Fitting a minibinder to a mycobacterial MPT63-like protein

How can a helical binder grip a surface made largely of loops, where nonpolar side chains alternate with polar ones and exposed backbone? Covering nonpolar groups is usually favorable, but every polar group taken out of water needs a new partner. Here a 63-residue minibinder faces that problem on an MPT63-like domain-containing protein from Mycobacterium.

Target sequence: MKFTKTAVKTAIGAAGIAAAAAFTAAPAIAIPSIQQFGTSAPIVSGPLVTAYTVHNLEPTDMTIPGYTPQGQLWQAEVTAVANSGTVTPLVSSFNARTPTGQNYRVVNNVPAPAGINPAPIPQGEQTNGKIFFDVTGAPPNGVVYNDGVQDVLIWTNNA

Starting binder sequence: MIEIINELKEELKDFLPEILKMSVEEIYQFVKDFVDELPLPDNIKEQYLEQLFLYFLWKKAEQ

Computed backbone of the complex, before any changes:
Amino acid sequence: MKFTKTAVKTAIGAAGIAAAAAFTAAPAIAIPSIQQFGTSAPIVSGPLVTAYTVHNLEPTDMTIPGYTPQGQLWQAEVTAVANSGTVTPLVSSFNARTPTGQNYRVVNNVPAPAGINPAPIPQGEQTNGKIFFDVTGAPPNGVVYNDGVQDVLIWTNNA
Amino acid sequence: MIEIINELKEELKDFLPEILKMSVEEIYQFVKDFVDELPLPDNIKEQYLEQLFLYFLWKKAEQ
Repeated sequence: MKFTKTAVKTAIGAAGIAAAAAFTAAPAIAIPSIQQFGTSAPIVSGPLVTAYTVHNLEPTDMTIPGYTPQGQLWQAEVTAVANSGTVTPLVSSFNARTPTGQNYRVVNNVPAPAGINPAPIPQGEQTNGKIFFDVTGAPPNGVVYNDGVQDVLIWTNNA
Repeated sequence: MIEIINELKEELKDFLPEILKMSVEEIYQFVKDFVDELPLPDNIKEQYLEQLFLYFLWKKAEQ
């Protein structure tokens, strides 16, 4: 059976070795790049470059099948462009942020209507769609891309 | 992380029909079991789990 649990674990094990090698190169501490909504900004990972544009951030009346909001849903429109290599939009890396630093994680446990598709994007191509945040407290004013270690990109309107 | 996530999605492409037969809960546990074995810090494991789980949920919804 070429699709056995063992065959899948073997394939994943090889990828796991590559993951260990990639992670041992610790990132330099950096100040996040801050830009206005509508501005394209890159995420670089070795030879891969994904250019993200977060276009807006606003409350929405949309419903997400399978998700019951705790507060008010907010949405942002995002474009991801494969500037170098085949890339994947890392949807779960996005947060909405308040002026005082509170984060709302992107809704990442259901596929959302009109949502950005996390499928790989071939070089030179792009995808667009929405991401959603469950705002249970103060209104956010920015969207943040965090790589699991630090904030990398922030989109916000300047006052 | 982008390089690794891309590689994982490509490696798992041949197994996608079997994965998509799983329930949502089974898919989560499958991805969690795989990610837990990676030699990565816990916060990075959480990110991989979230990214891969969302990808498979989208693939399941496209059926």

Every structure, and every gain, loss or tie, is computed rather than measured. Each step edits the current lead, initially the starting binder, and its edits carry forward only if it scores above that lead.

Step 1. What do F15Y in helix 1 and F34S in helix 2 do?

Result: The design scores below the current lead. The two phenylalanines cover a nonpolar stretch of the target that includes Phe3, Val8 and Ile12. The edited binder cannot be placed reliably, so its contacts offer no explanation.

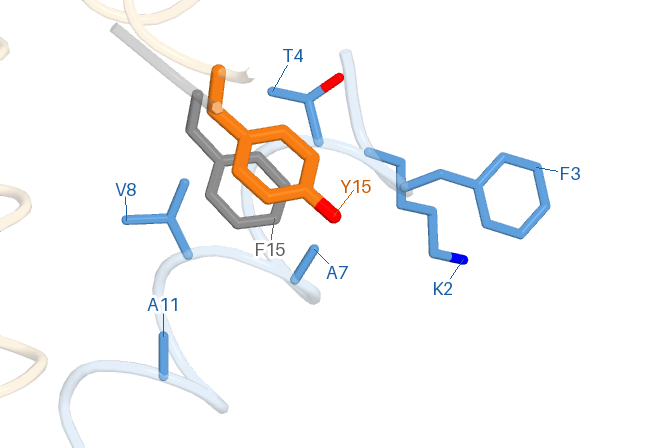
F15Y near target Phe3, Val8 and Ala11, with the old side chain gray, the new one orange and target residues blue. Dashes in these pictures mark polar contacts in a single prediction; the text counts only contacts that most of the models share.

Step 2. What follows from I2V in the opening loop and K9M in helix 1?

Result: This pair scores above the current lead and replaces it. Binder Val2 keeps the isoleucine's partners. Position 9 trades hydrogen bonds to target Thr88 and the Pro118 backbone for packing against Thr88 and Pro120, a patch that may suit an uncharged chain.

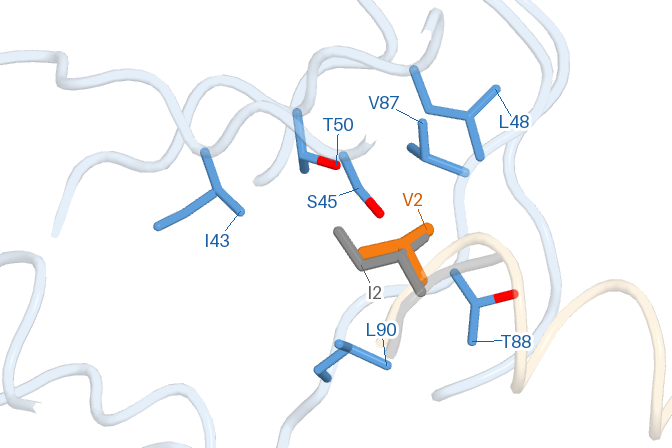
I2V beside target Ser45, Leu48, Val87 and Leu90.

Step 3. How does Q47I in helix 3 fare?

Result: It scores above the current lead and is kept. Glutamine's hydrogen bonds to the backbone of target Asn146 and Gly148 give way to light contact there and at Ser92 and Ser93. Perhaps those bonds do not repay the cost of removing an amide from water.

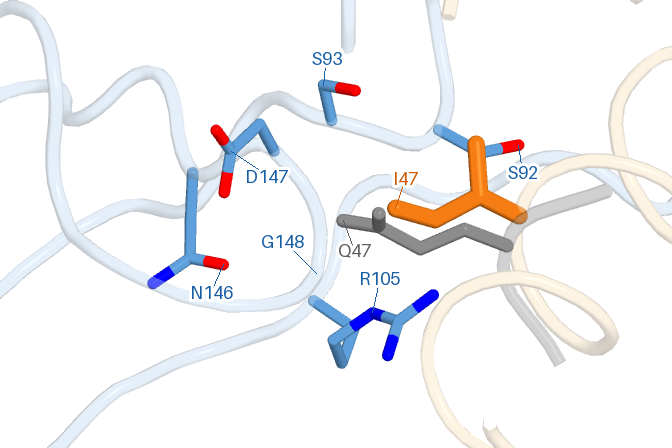
Q47I among target Ser92, Ser93, Asn146 and Gly148.

Step 4. What happens with F15Y in helix 1 plus N43G and E50D in helix 3?

Result: The trio scores above the current lead, and all three carry forward. Binder Tyr15 keeps target Val8 but loses Phe3, and position 43 gives up a hydrogen bond to target Gly148. Binder Asp50 still bonds to target Asn108, without glutamate's salt bridge to Arg105. These losses do not explain the gain, though binder Ile44 and Ile47 pick up packing.

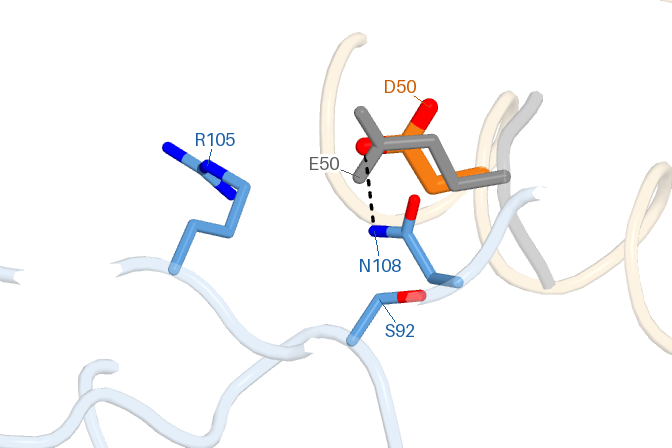
E50D with target Ser92, Arg105 and Asn108.

Step 5. What about M9Q, E26L and Q51M, one in each helix?

Result: The design scores far below the current lead. Binder Gln9 loses target Pro120, and Leu26 has no lasting partner. Binder Met51 still packs, but cannot reproduce glutamine's hydrogen bonds to the backbone of target Pro89, Val91, Ser92 and Pro118, a plausible main cost.

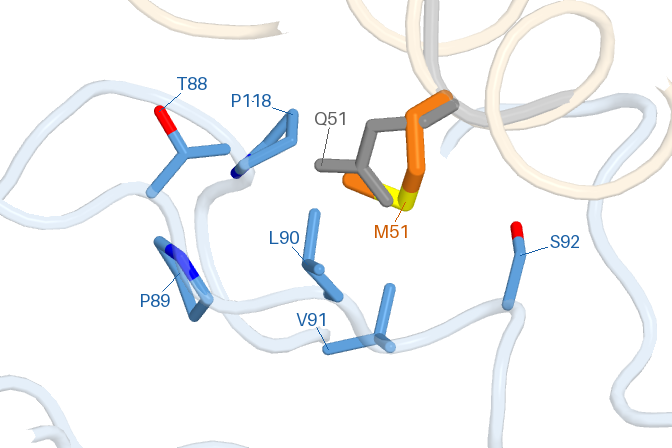
Q51M against target Thr88 through Ser92 and Pro118.

Step 6. Where do N6K and L8T in helix 1, with L54W in helix 3, leave the design?

Result: It scores far below the current lead. Binder Lys6 loses asparagine's hydrogen bonds to target Thr88, while position 8 stays marginal. Binder Trp54 keeps target Val91 and Asn108 but loses Pro118. Either the missing bonds or the ring's bulk could be responsible.

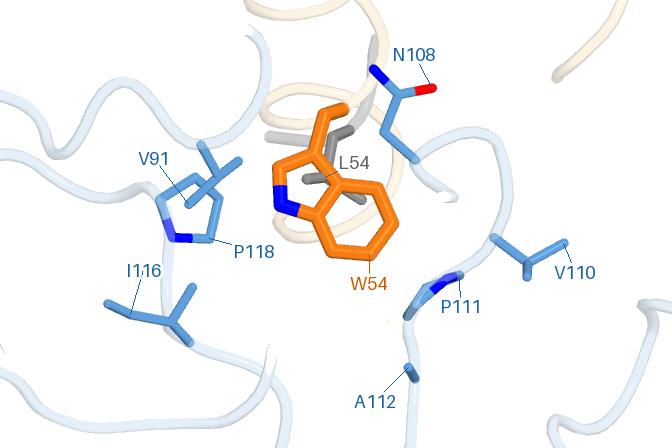
L54W near target Val91, Asn108 and Pro118.

Step 7. What comes of P39D in the loop before helix 3, with I44V and L54N in that helix?

Result: The variant scores level with the current lead, which stays. Binder positions 39 and 44 shed some packing. Binder Asn54 loses target Val91 and Pro118 but hydrogen-bonds to Asn108, which may compensate.

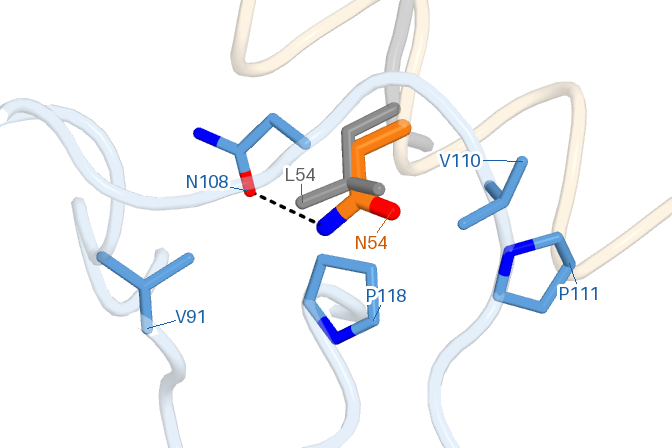
L54N beside target Val91, Asn108 and Pro118.

Step 8. How do E11I and E18V in helix 1 combine with I47K in helix 3?

Result: They score about even with the current lead and are not kept. Binder Ile11 and Val18 add nonpolar contact with target Ile12 and Phe3, respectively. Binder Lys47 bonds to target Ser92 and rests against Ser93 and Gly148, its hydrocarbon stem perhaps standing in for isoleucine.

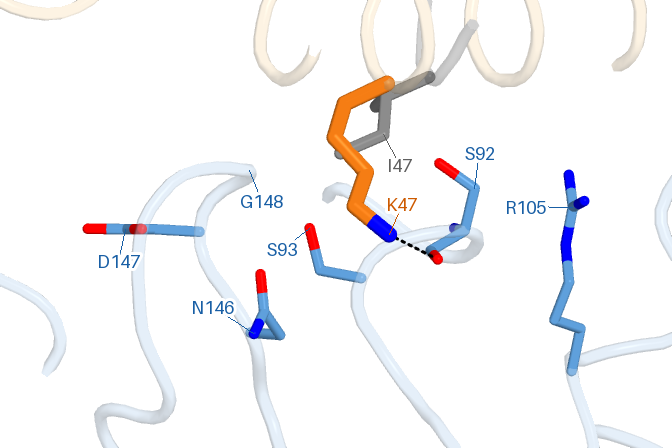
I47K among target Ser92, Ser93 and Gly148.

Step 9. What do Q51N and F53H, both in helix 3, bring?

Result: The design scores above the current lead and takes its place. Binder Asn51 keeps the bonds to the backbone of target Pro89, Val91 and Ser92, though not Pro118, while His53 lets go of target Asn109. The shorter amide may fit more comfortably, but neither edit is tested alone.

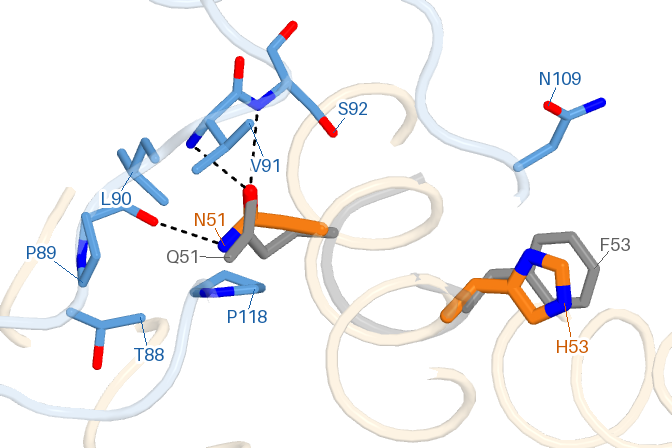
Q51N and F53H with target Pro89, Val91, Ser92 and Asn109.

Step 10. What is the effect of K13R and L16E in helix 1, with I44V in helix 3?

Result: The scores are about equal, so the current lead stands. Binder positions 13 and 16 make no sustained contact before or after. The smaller Val44 retains target Gly148 but loses Phe23 and Val149, suggesting that those contacts are dispensable.

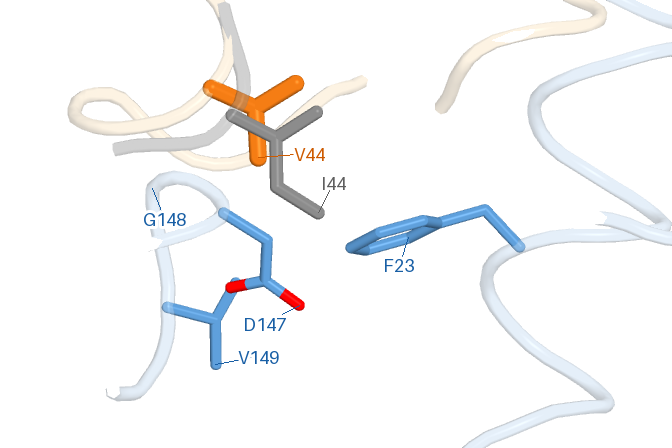
I44V near target Phe23, Gly148 and Val149.

Step 11. How does the binder respond to E11G in helix 1 and Q29F in helix 2?

Result: It scores level with the current lead, and neither edit is kept. Glycine only grazes target Ile12, where glutamate packs, and the new phenylalanine finds no consistent target partner.

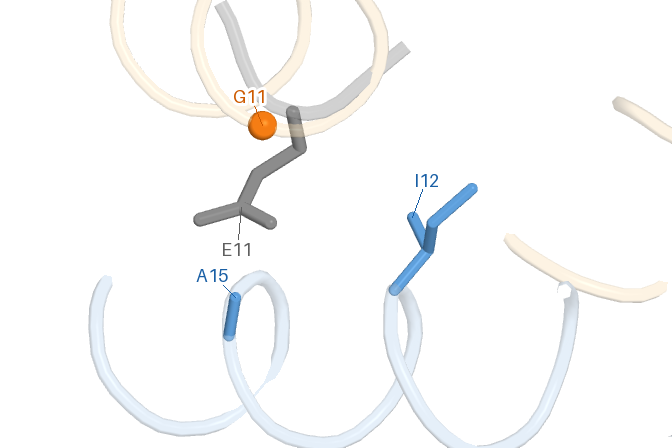
E11G beside target Ile12 and Ala15.

Step 12. What does N51F in helix 3 do alone?

Result: It scores below the current lead. The ring lies against target Thr88, Leu90 and Pro118, but the hydrogen bonds to the Pro89, Val91 and Ser92 backbone vanish. Packing apparently cannot make up for leaving those polar groups without their partner.

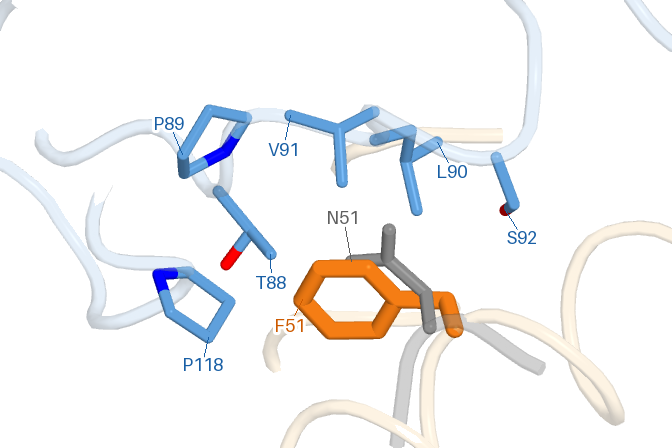
N51F against target Thr88 through Ser92 and Pro118.

Step 13. What happens when helix 3 takes I44Y and D50V?

Result: The pair scores on a par with the current lead and is dropped. Binder Tyr44 adds contact with target Asp147. Position 50, which in the current lead has a salt bridge to target Arg105 and a hydrogen bond to Asn108, now only packs against Ser92 and Asn108. Gain and loss may cancel.

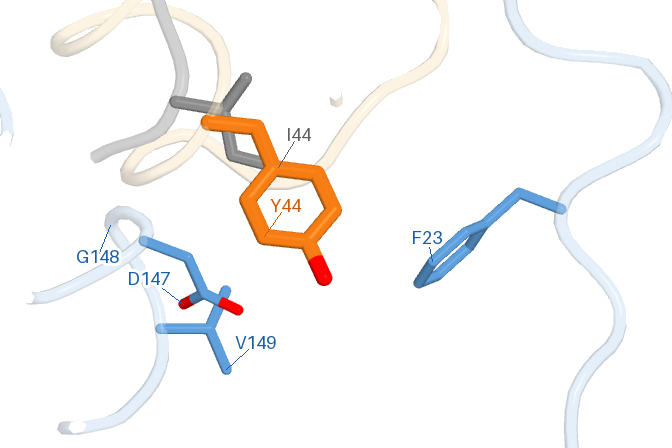
I44Y with target Phe23, Asp147, Gly148 and Val149.

Step 14. How do K21H, F34M and N51R, one per helix, fare?

Result: Together they score far below the current lead, and no reliable arrangement of the complex emerges. In the lead, binder Lys21 lies near target Lys2, and Phe34 covers target Val8 and Ile12. Arginine may be too large for Asn51's place against the target backbone, but that is conjecture.

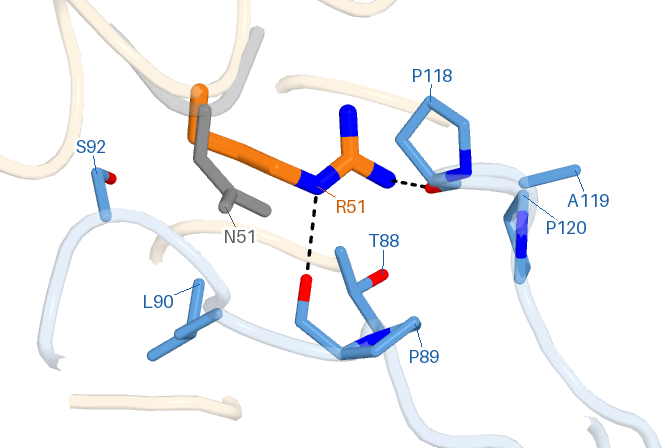
N51R near target Pro89, Leu90, Ser92 and Pro118.

Step 15. What follows from F30H in helix 2 with D50V in helix 3?

Result: This variant scores below the current lead. Binder position 30 loses target Val8, and Val50 again forfeits the polar links to target Arg105 and Asn108. The difference from step 13 could reflect either the histidine or the absence of binder Tyr44.

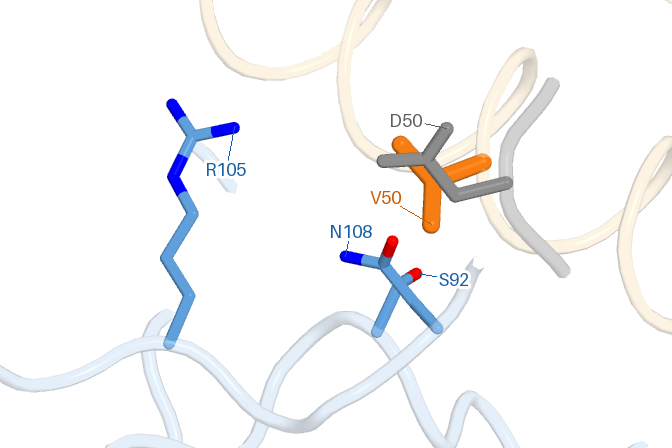
D50V beside target Ser92, Arg105 and Asn108.

Step 16. What about M1N in the opening loop and E37W in helix 2?

Result: The design scores about the same as the current lead, which remains. Binder Asn1 keeps its backbone bond to target Ser45 but loses Phe23 and Leu90. Position 37 swaps a salt bridge with target Lys9 for contact with Ala14.

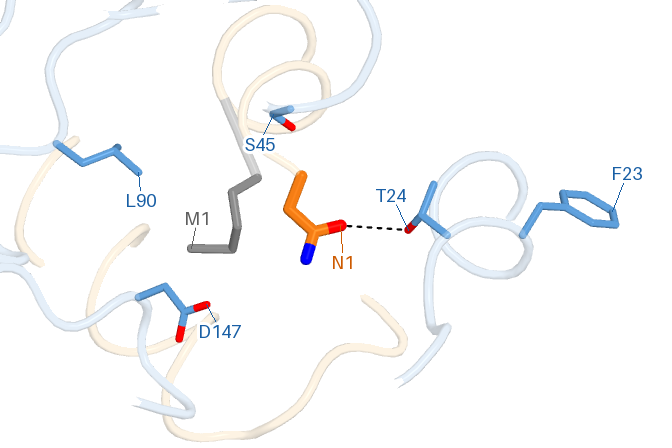
M1N with target Phe23, Ser45 and Leu90.

Step 17. What do N6E in helix 1 and I47Q in helix 3 produce?

Result: They score far below the current lead. Binder Glu6 still bonds to target Thr88 but loses the Thr86 backbone, and Gln47 bonds to target Ser93. Restoring glutamine reverses the favorable edit of step 3, and a partly buried charge at position 6 may add to the cost.

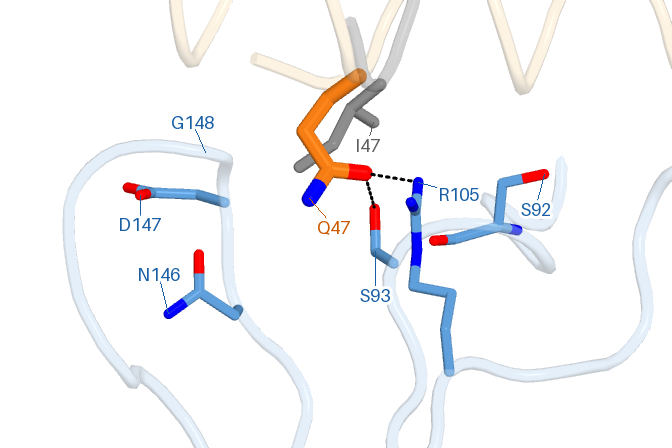
I47Q among target Ser93, Asp147 and Gly148.

Step 18. Where do the loop edits P39D and P41K, with I44V in helix 3, leave the design?

Result: It scores above the current lead and succeeds it. Binder Asp39 leaves target Ala20, Lys41 only brushes target Val149, and Val44 keeps just target Gly148. Thinner contacts do not explain the gain. P39D and I44V both appear in earlier ties, but with other edits, so P41K cannot take sole credit.

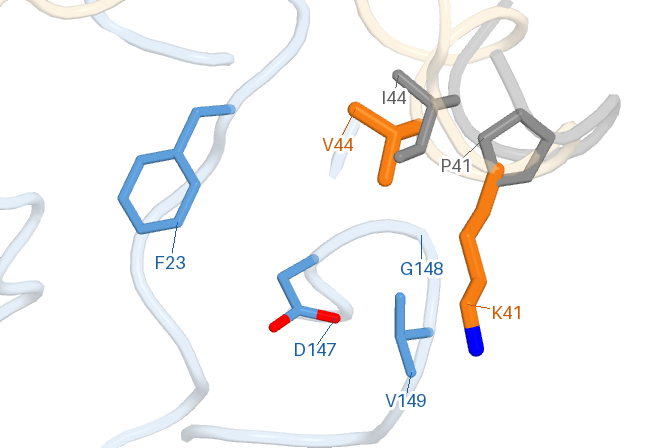
I44V and P41K near target Phe23, Gly148 and Val149.

Step 19. What does the charge reversal E11K in helix 1 do?

Result: It scores level with the current lead and is not adopted. Lysine reaches target Gly16 and Ile17, whereas glutamate has no stable partner, but the added contact seems to count for little.

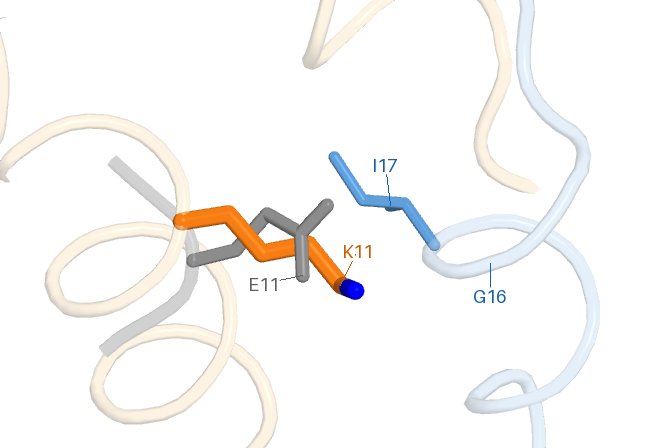
E11K beside target Gly16 and Ile17.

The best design overall comes from step 18. It carries I2V, K9M, F15Y, P39D, P41K, N43G, I44V, Q47I, E50D, Q51N and F53H, scores far above the start, and has a confidently predicted interface.

Final binder sequence: MVEIINELMEELKDYLPEILKMSVEEIYQFVKDFVDELDLKDGVKEIYLDNLHLYFLWKKAEQ

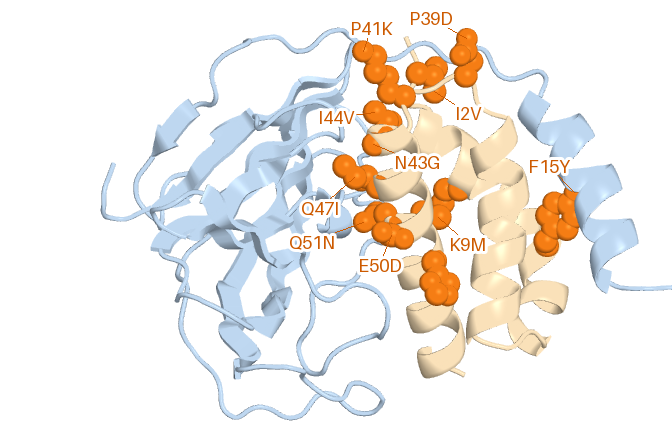
The final complex, with the target pale blue, the binder pale orange and side chains that differ from the start as orange spheres.

The predictions favor a binder that lays helix 3 and the start of helix 1 across target Thr86 to Ser93 and the neighboring loops. The clearest preference is for an amide at binder position 51 that bonds to the target backbone, with asparagine in the best design. Isoleucine is favored over glutamine at 47. With less certainty, since these edits come in groups, the predictions favor asparagine at 6 for target Thr86 and Thr88, methionine at 9 against target Pro120, and aspartate at 50 beside target Asn108.

Binder Leu54, Tyr55, Leu57 and Trp58 cover the region around target Pro111 and Pro118, although only position 54 is tested, and asparagine appears tolerable there. Contacts with the target's N-terminal stretch come and go, and none is part of the final interface. The predictions argue against phenylalanine at 51 and, less directly, against methionine or arginine there, a charge at 6 and tryptophan at 54. They favor packing around the hydrogen bonds from positions 6 and 51 while leaving those bonds intact.